# Nanobody design against the acetolactate synthase 2 small subunit

The starting design is a 126-residue nanobody that sits across a strand, a helix and a loop of its target, the acetolactate synthase 2 small subunit from a Gammaproteobacteria bacterium. All structures and outcomes here are model predictions, not experimental results.

Target: MMHTFNIITLNQPAVVERLLRVVRHRSFAIHSLTVNAKDEQLTIELSVVGERPVEPLFNQIQKLYDVTNIGVTSSPPTSRIDS

Starting design: EVQLVESGGGLVQPGGSLRLSCAASGRDTILAVMAWFRQAPGQEREFVAGITYFGGKTLYADSVRGRFTNSRDNSKNTLYLQMNSLRAEDTAVYYCAASLQLPRTGRRSESVYDYWGQGTLVTVSS

Backbone model:
Amino acid sequence: MMHTFNIITLNQPAVVERLLRVVRHRSFAIHSLTVNAKDEQLTIELSVVGERPVEPLFNQIQKLYDVTNIGVTSSPPTSRIDS
Amino acid sequence: EVQLVESGGGLVQPGGSLRLSCAASGRDTILAVMAWFRQAPGQEREFVAGITYFGGKTLYADSVRGRFTNSRDNSKNTLYLQMNSLRAEDTAVYYCAASLQLPRTGRRSESVYDYWGQGTLVTVSS
Repeated sequence: MMHTFNIITLNQPAVVERLLRVVRHRSFAIHSLTVNAKDEQLTIELSVVGERPVEPLFNQIQKLYDVTNIGVTSSPPTSRIDS
Repeated sequence: EVQLVESGGGLVQPGGSLRLSCAASGRDTILAVMAWFRQAPGQEREFVAGITYFGGKTLYADSVRGRFTNSRDNSKNTLYLQMNSLRAEDTAVYYCAASLQLPRTGRRSESVYDYWGQGTLVTVSS
């Protein structure tokens, strides 16, 4: 299962490092990470792969005090591409 | 694209009960927060109740706390509002609203919600 997070944070030191530590702690594999600074914020698109429930990861990211907005989209493991 | 369709509105006597439902399209779509708003004739639309996808954390307007129960079934992408002890001032069009993103603050604000249903009318009349 692939989960794509869209995260908005304050542009603060070490925010991306804290995010990646959370992902490692929850044993998800990183598929992709895009970070764009815009004004005083970071816009982060993070895609992870794993079979564990996504809720603990979502909640732990949400609890990072620099995070102001968070959403997640889950993709099925198989797309129409393989048909 | 998320579509929201409300149902369950109707005419009820004061003290009565109604249960509203809101079906969201896109079963694989995680709607990080869903909410009910209402608009009485001549009034601005106001927040009634909200609930998060993860943890099912609820938030209520003071005017409905203790009388209304907000819930959701994530497997069906469906939002519910159980309305008990209805009063004349609860008469309004009730709107379902949703967002793909959960903000840190401001969940009572219309601006948080990107998707809206057409509304269902609730009339409380003696």

Numbering is sequential along each chain, with no antibody scheme. The binder's CDR3 follows the target strand: Gln101 lies against Asn69 and Ile70, while Leu102 and Arg104 pair their backbones with Ile70 and Thr68. Binder Arg104 also reaches the target loop around Tyr65. In CDR2, Phe54 rests on the target's helix and Val72, and in CDR1, Ile30 meets the same valine.

1. The candidate is T29R+L102E. Binder Thr29 in CDR1 has no lasting target contact, while Leu102 rests on target Phe58 and pairs with Ile70. Note that these edits are expected to strengthen the complex, and both are carried forward. Glu102 keeps the backbone pairing and trades the Phe58 contact for a hydrogen bond to target Gln62. Arg29 remains out of contact, so the new bond is the likelier cause, though neither edit is tried alone.

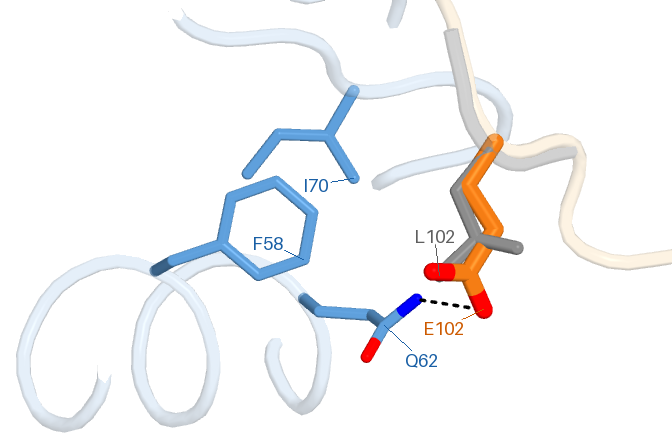
L102E beside target Phe58, Gln62 and Ile70, with the old side chain gray, the new one orange and target residues blue. Here and below, any dashes link polar atoms that lie close in one sampled model; the text follows the consensus of the predictions, so the two can differ.

2. The candidate is F54L+E102Y. Binder Phe54 covers target Val54, Glu55, Phe58 and Val72, and Glu102 bonds to Gln62 and Ile70. Carrying these edits, the binder is predicted to interact far more weakly than the best design so far. No reliable placement emerges. Leucine offers less surface than an aromatic ring, and tyrosine may be too bulky to bond as glutamate does; either could be responsible.

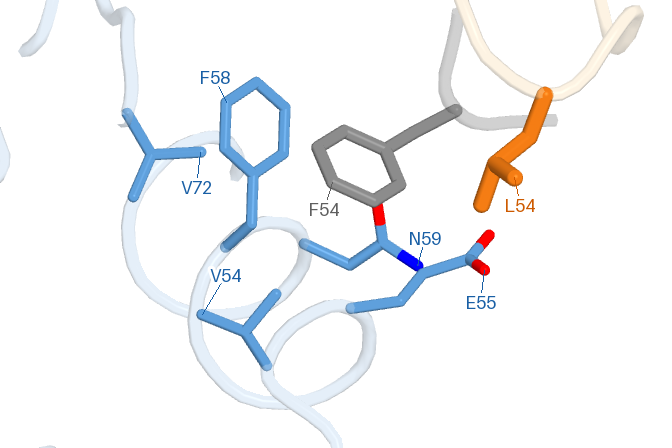
F54L laid onto the earlier design's pose, with target Val54, Glu55, Phe58 and Val72.

3. The candidate is G55N+P103A. Binder Gly55 in CDR2 grazes target Glu55, and Pro103 in CDR3 brushes Thr68 and Asn69. Owing to these edits, the modeled complex weakens greatly. Its arrangement is too uncertain to assign contacts. Glycine permits unusual backbone angles and proline restricts them, so either replacement might reshape a loop.

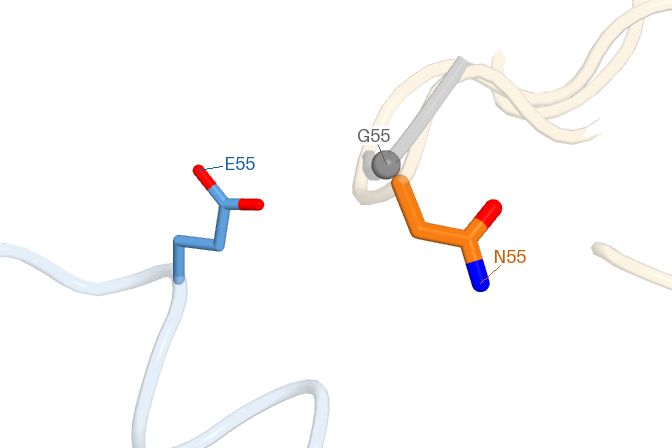
G55N laid onto the earlier design's pose, beside target Glu55.

4. The candidate is I30T+A32Q, both in CDR1. Binder Ile30 now only skims target Val72 and Ser74, and Ala32 just reaches Ile70. Modeled together, the edits appear to enhance binding, and both are kept. Thr30 lightly touches target Val72 and Thr73, while Gln32 lies against Phe58 and Gly71 and hydrogen-bonds to the Val72 backbone. Glutamine probably spans a gap that alanine cannot, although threonine may share the credit.

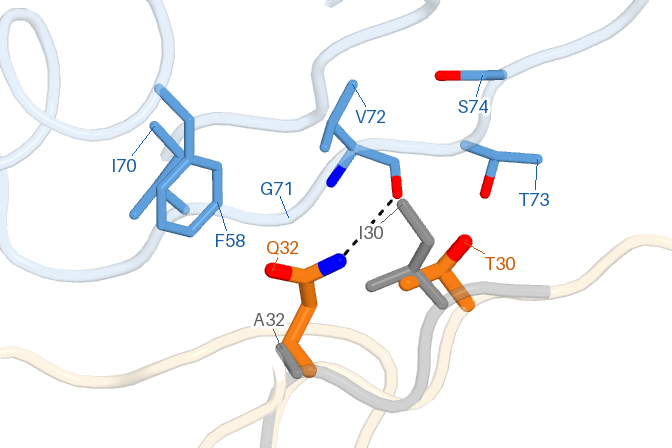
A32Q and I30T with target Phe58, Ile70, Gly71, Val72, Thr73 and Ser74.

5. The candidate is E102T. Binder Glu102 bonds to target Gln62 and pairs its backbone with Ile70. For this variant, the prediction is a large loss in affinity. Thr102 retains the pairing but loses Gln62, and binder Gln101 gives up a bond to the target's Asn6 backbone while settling against Gly71. This single edit shows that the side chain at 102 matters, likely because threonine is too short to reach the helix.

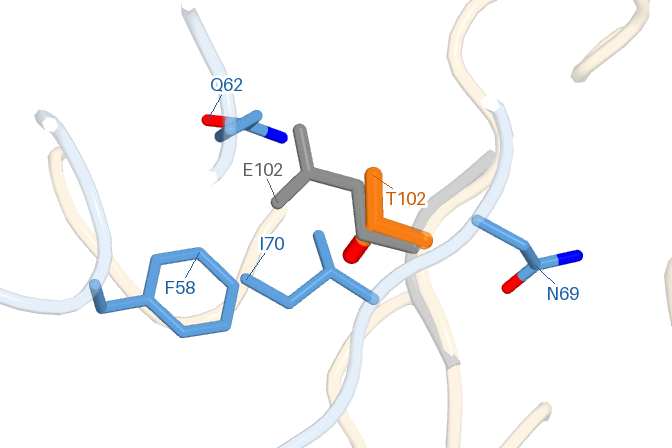
E102T with target Phe58, Gln62, Asn69 and Ile70.

6. The candidate is T30Q+P103G. Binder Thr30 has faint contact with target Val72 and Thr73, as Pro103 does with Thr68 and Asn69. Carrying these edits, the binder is expected to attach far less firmly. Yet Gln30 gains packing and a hydrogen bond at target Val72, and Gly103 touches what proline did. The contacts do not explain the result; glycine may leave CDR3 too flexible.

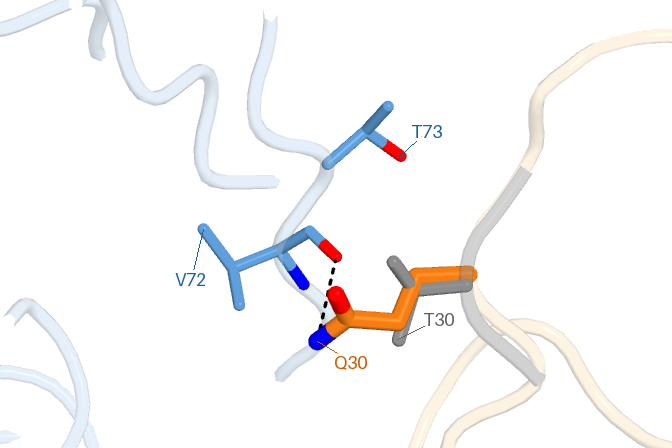
T30Q beside target Val72 and Thr73.

7. The candidate is Q101H+P103T. Binder Gln101 bonds to the target's Asn6 backbone and lies against Asn69 and Ile70, while Pro103 sits lightly by Thr68 and Asn69. Note that the pair is expected to weaken the complex. His101 contacts the same residues without the bond, and Thr103 stays marginal. Binder Glu102 gains contact with target Phe58, but Arg104 loses a bond to the Gln62 backbone. The lost bonds, or the lost rigidity of proline, could account for this.

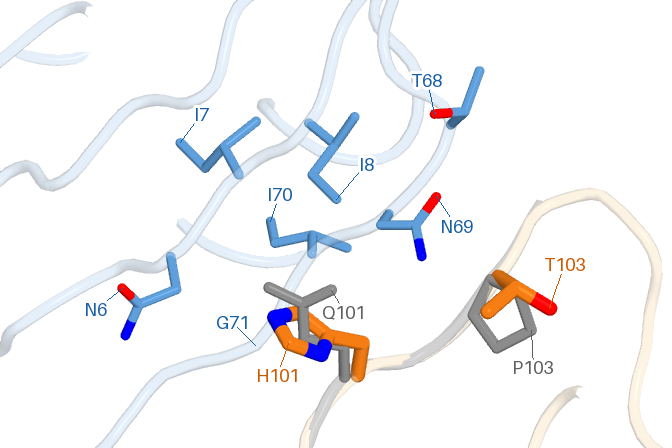
Q101H and P103T with target Asn6, Ile8, Thr68, Asn69 and Ile70.

8. The candidate is E102D+R104G. Binder Glu102 bonds to target Gln62 and Ile70. Arg104 bonds to the backbones of target Gln62, Leu64 and Val67, and both pairs with and rests on Thr68. With these edits, the predicted interaction is far weaker than that of the best design so far. The binder finds no dependable position. Aspartate keeps the charge but shortens the reach, and glycine removes the side chain that grips the target loop, so both plausibly contribute.

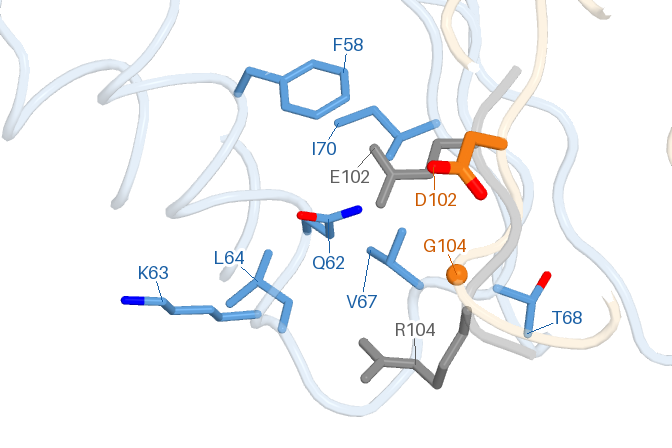
E102D and R104G laid onto the earlier design's pose, with target Gln62, Leu64, Val67, Thr68 and Ile70.

9. The candidate is F54V+P103L. Binder Phe54 sits on target Val54, Glu55, Phe58 and Val72, and Pro103 grazes Thr68 and Asn69. Owing to these edits, the computed complex weakens sharply. No trustworthy pose results. Valine probably covers too little of this largely hydrophobic patch, but the proline change prevents a clean attribution.

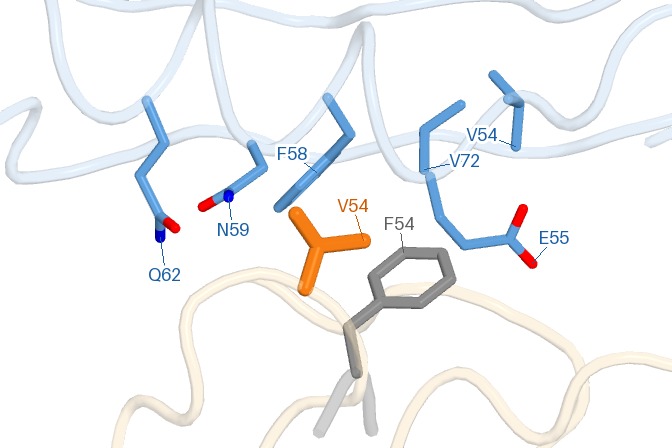
F54V with target Val54, Glu55, Phe58 and Val72.

10. The candidate is L100W+P103L, both in CDR3. Binder Leu100 only brushes target Ile70 and Gly71, and Pro103 skims Thr68 and Asn69. What is modeled here appears to impair binding. Trp100 adds no contact, while Leu103 packs against target Asn69. Binder Thr30, Gln101 and Glu102 gain contacts with target Thr73, Asn69 and Phe58, respectively, but Arg104 loses its Gln62 bond. Added contacts may not repay a disturbed loop. The milder decline than in candidate 9, which shares P103L, suggests that F54V does harm there.

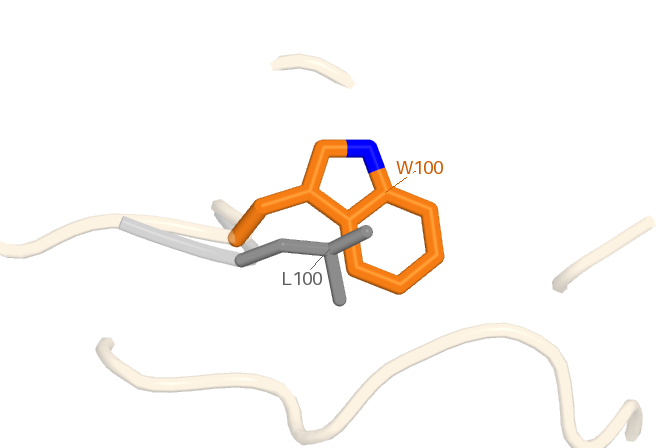
L100W, with no target residue close enough to be drawn.

11. The candidate is L100Q+R104E. Binder Leu100 lies at the fringe of target Ile70 and Gly71, while Arg104 bonds to the backbone at Gln62, Leu64, Val67 and Thr68. For this variant, a large loss in affinity is predicted. Its placement is unresolved. Arginine donates hydrogen bonds to backbone carbonyl oxygens, whereas glutamate cannot and would tend to repel them, making R104E the likelier cause.

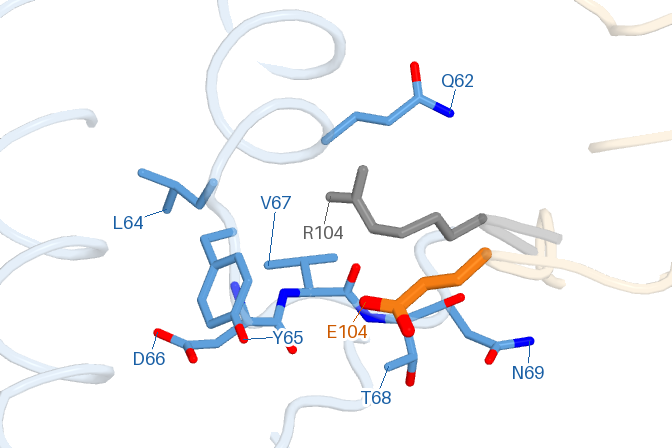
R104E laid onto the earlier design's pose, with target Gln62, Leu64, Val67 and Thr68.

12. The candidate is P103T alone. Binder Pro103 makes only glancing contact with target Thr68 and Asn69. Carrying this edit, the binder is expected to attach less firmly. Thr103 touches just as lightly, and binder Gln101 and Glu102 even gain contacts with target Asn69 and Phe58. Contacts do not account for the decline, so proline probably serves to hold its strand-pairing neighbors in shape. This edit might also explain the result of candidate 7.

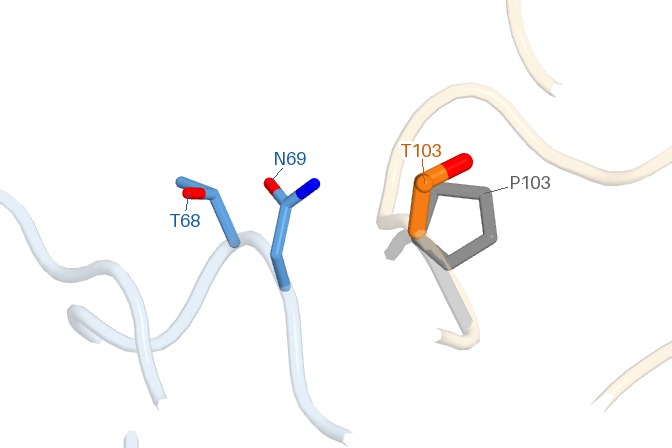
P103T beside target Thr68 and Asn69.

13. The candidate is T30I+R104I. Binder Thr30 brushes target Val72 and Thr73, and Arg104 bonds along the backbone from Gln62 to Thr68. Note that these edits are expected to weaken the complex severely. No convincing pose is found. Like glycine and glutamate, isoleucine at 104 has no side-chain donors for the target's carbonyls, though the return of Ile30 may add to the loss.

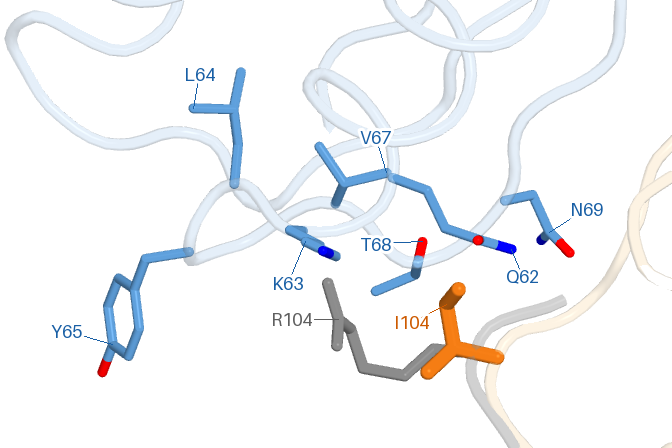
R104I with target Gln62, Leu64, Val67 and Thr68.

14. The candidate is D28L. Binder Asp28 in CDR1 just grazes target Thr73. Carrying this edit, the binder forms a predicted interaction that roughly matches that of the best design so far, and the edit is not kept. Leu28 makes the same faint contact. This position seems too peripheral for a swap from charged to hydrophobic to matter.

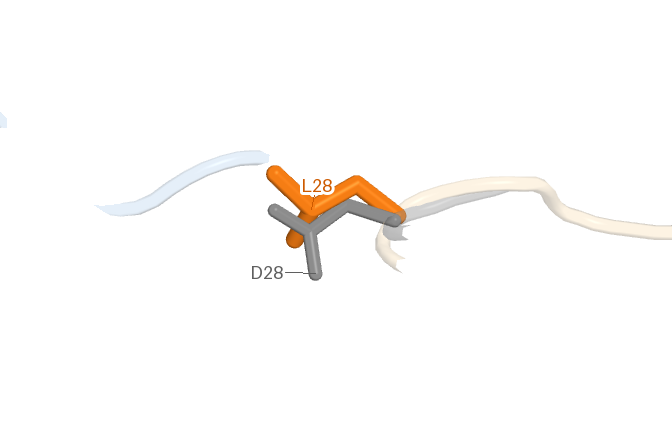
D28L, with no target residue near enough to be shown.

15. The candidate is Q101R. Binder Gln101 bonds to the target's Asn6 backbone and rests on Asn69 and Ile70. With this edit, the modeled complex stays about as strong as before, and Gln101 is retained. Arg101 loses the bond but adds contact with target Ile8, and the backbone of binder Gly55 bonds to target Glu55. These gains, including packing by arginine's long hydrocarbon stem, may offset the loss.

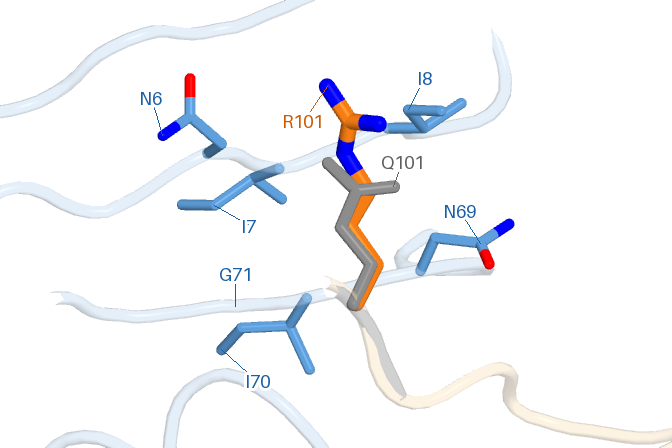
Q101R with target Asn6, Ile8, Asn69 and Ile70.

16. The candidate is Q101L. Again the starting point is binder Gln101, bonded to target Asn6 and lying against Asn69 and Ile70. This modeled edit appears to enhance binding, and it is carried forward. Leu101 packs against target Asn6, Ile8, Asn69 and Ile70, and binder Thr30 gains a backbone bond to Thr73. The two isoleucines likely reward a hydrophobic partner more than a hydrogen bond. Arginine also reaches Ile8 but brings a charge, while histidine is polar and does not pack on it.

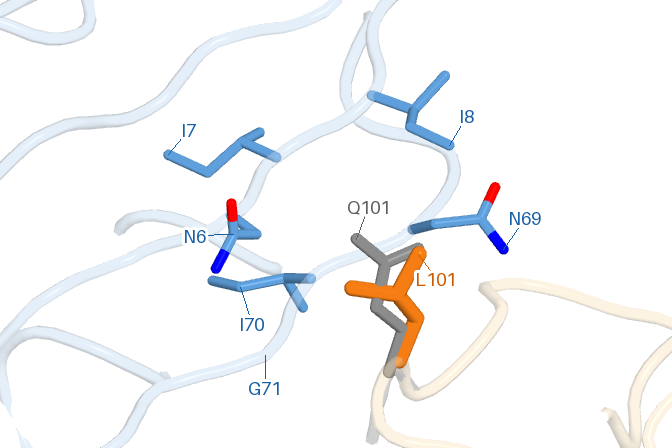
Q101L among target Asn6, Ile8, Asn69 and Ile70.

17. The candidate is T30I+Q32N. Binder Thr30 now hydrogen-bonds to target Val72 and Thr73, while Gln32 rests on Phe58 and Gly71 and bonds to the Val72 backbone. For this variant, the prediction is a large drop in affinity. Ile30 packs against Val72 but loses its bonds, and Asn32 keeps Gly71 and Val72 but falls short of Phe58. A new bond from binder Lys57 to target Gln62 does not compensate. Both the threonine hydroxyl and glutamine's length may matter.

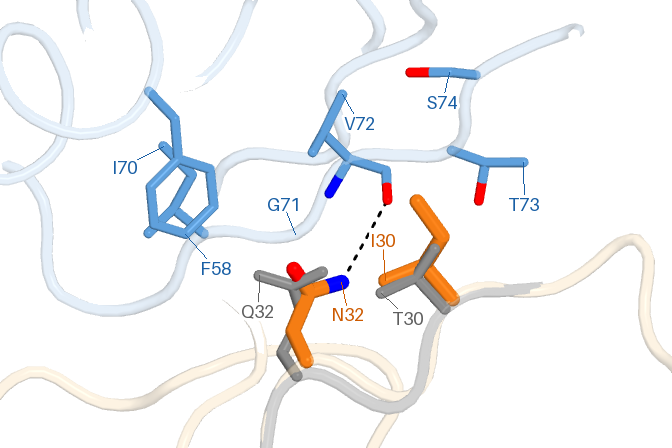
Q32N and T30I with target Phe58, Gly71, Val72 and Thr73.

18. The candidate is L100N+E110P, both in CDR3. Binder Leu100 skims target Ile70 and Gly71, and Glu110 has no persistent contact. Carrying these edits, the binder is expected to attach about as firmly, and neither is kept. Asn100 and Pro110 stay as uninvolved as the residues they replace, while binder Phe54 picks up contact with target Val54. Neither edited side chain seems to contribute much to the interface.

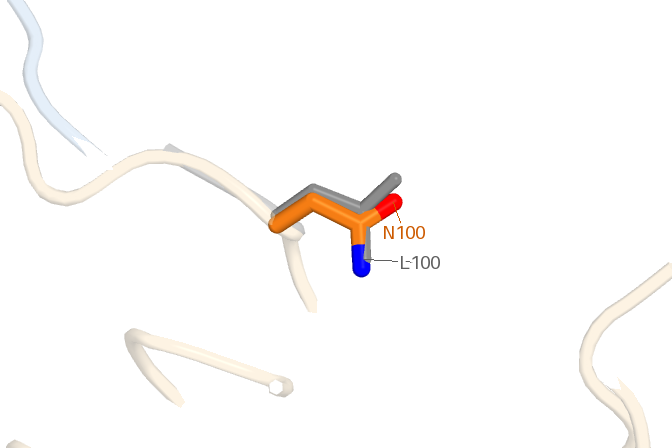
L100N, with no target residue within drawing range.

The best design overall is candidate 16, which carries T29R+I30T+A32Q+Q101L+L102E. It is predicted to bind far better than the starting design, with a confidently modeled interface.

Final design: EVQLVESGGGLVQPGGSLRLSCAASGRDRTLQVMAWFRQAPGQEREFVAGITYFGGKTLYADSVRGRFTNSRDNSKNTLYLQMNSLRAEDTAVYYCAASLLEPRTGRRSESVYDYWGQGTLVTVSS

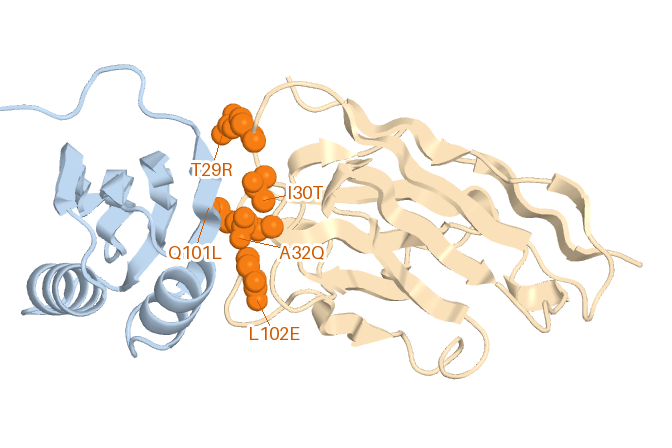
The whole final complex, with the target pale blue, the binder pale orange and side chains that differ from the start as orange spheres.

The predictions favor a binder whose CDR3 pairs with the target strand at Thr68 and Ile70. Along that loop, they favor hydrophobic leucine at 101 against target Ile8 and Ile70, glutamate at 102 to reach Gln62, proline at 103, probably for shape, and arginine at 104 to bond to the backbone of Gln62, Leu64 and Val67. Beside it, they favor aromatic Phe54 on target Phe58 and Val72, a small hydrogen-bonding Thr30 by Val72 and Thr73, and Gln32, long enough to reach both Phe58 and the Val72 backbone.

Only the preferences at binder positions 101, 102 and 103 rest on single edits; the others are inferred from pairs. Positions 28, 100 and 110 tolerate at least some change without a predicted gain. The predictions argue against shortening the side chain at 32 or 102, shrinking Phe54, and replacing Pro103 or Arg104, even where an edit appears to add contacts.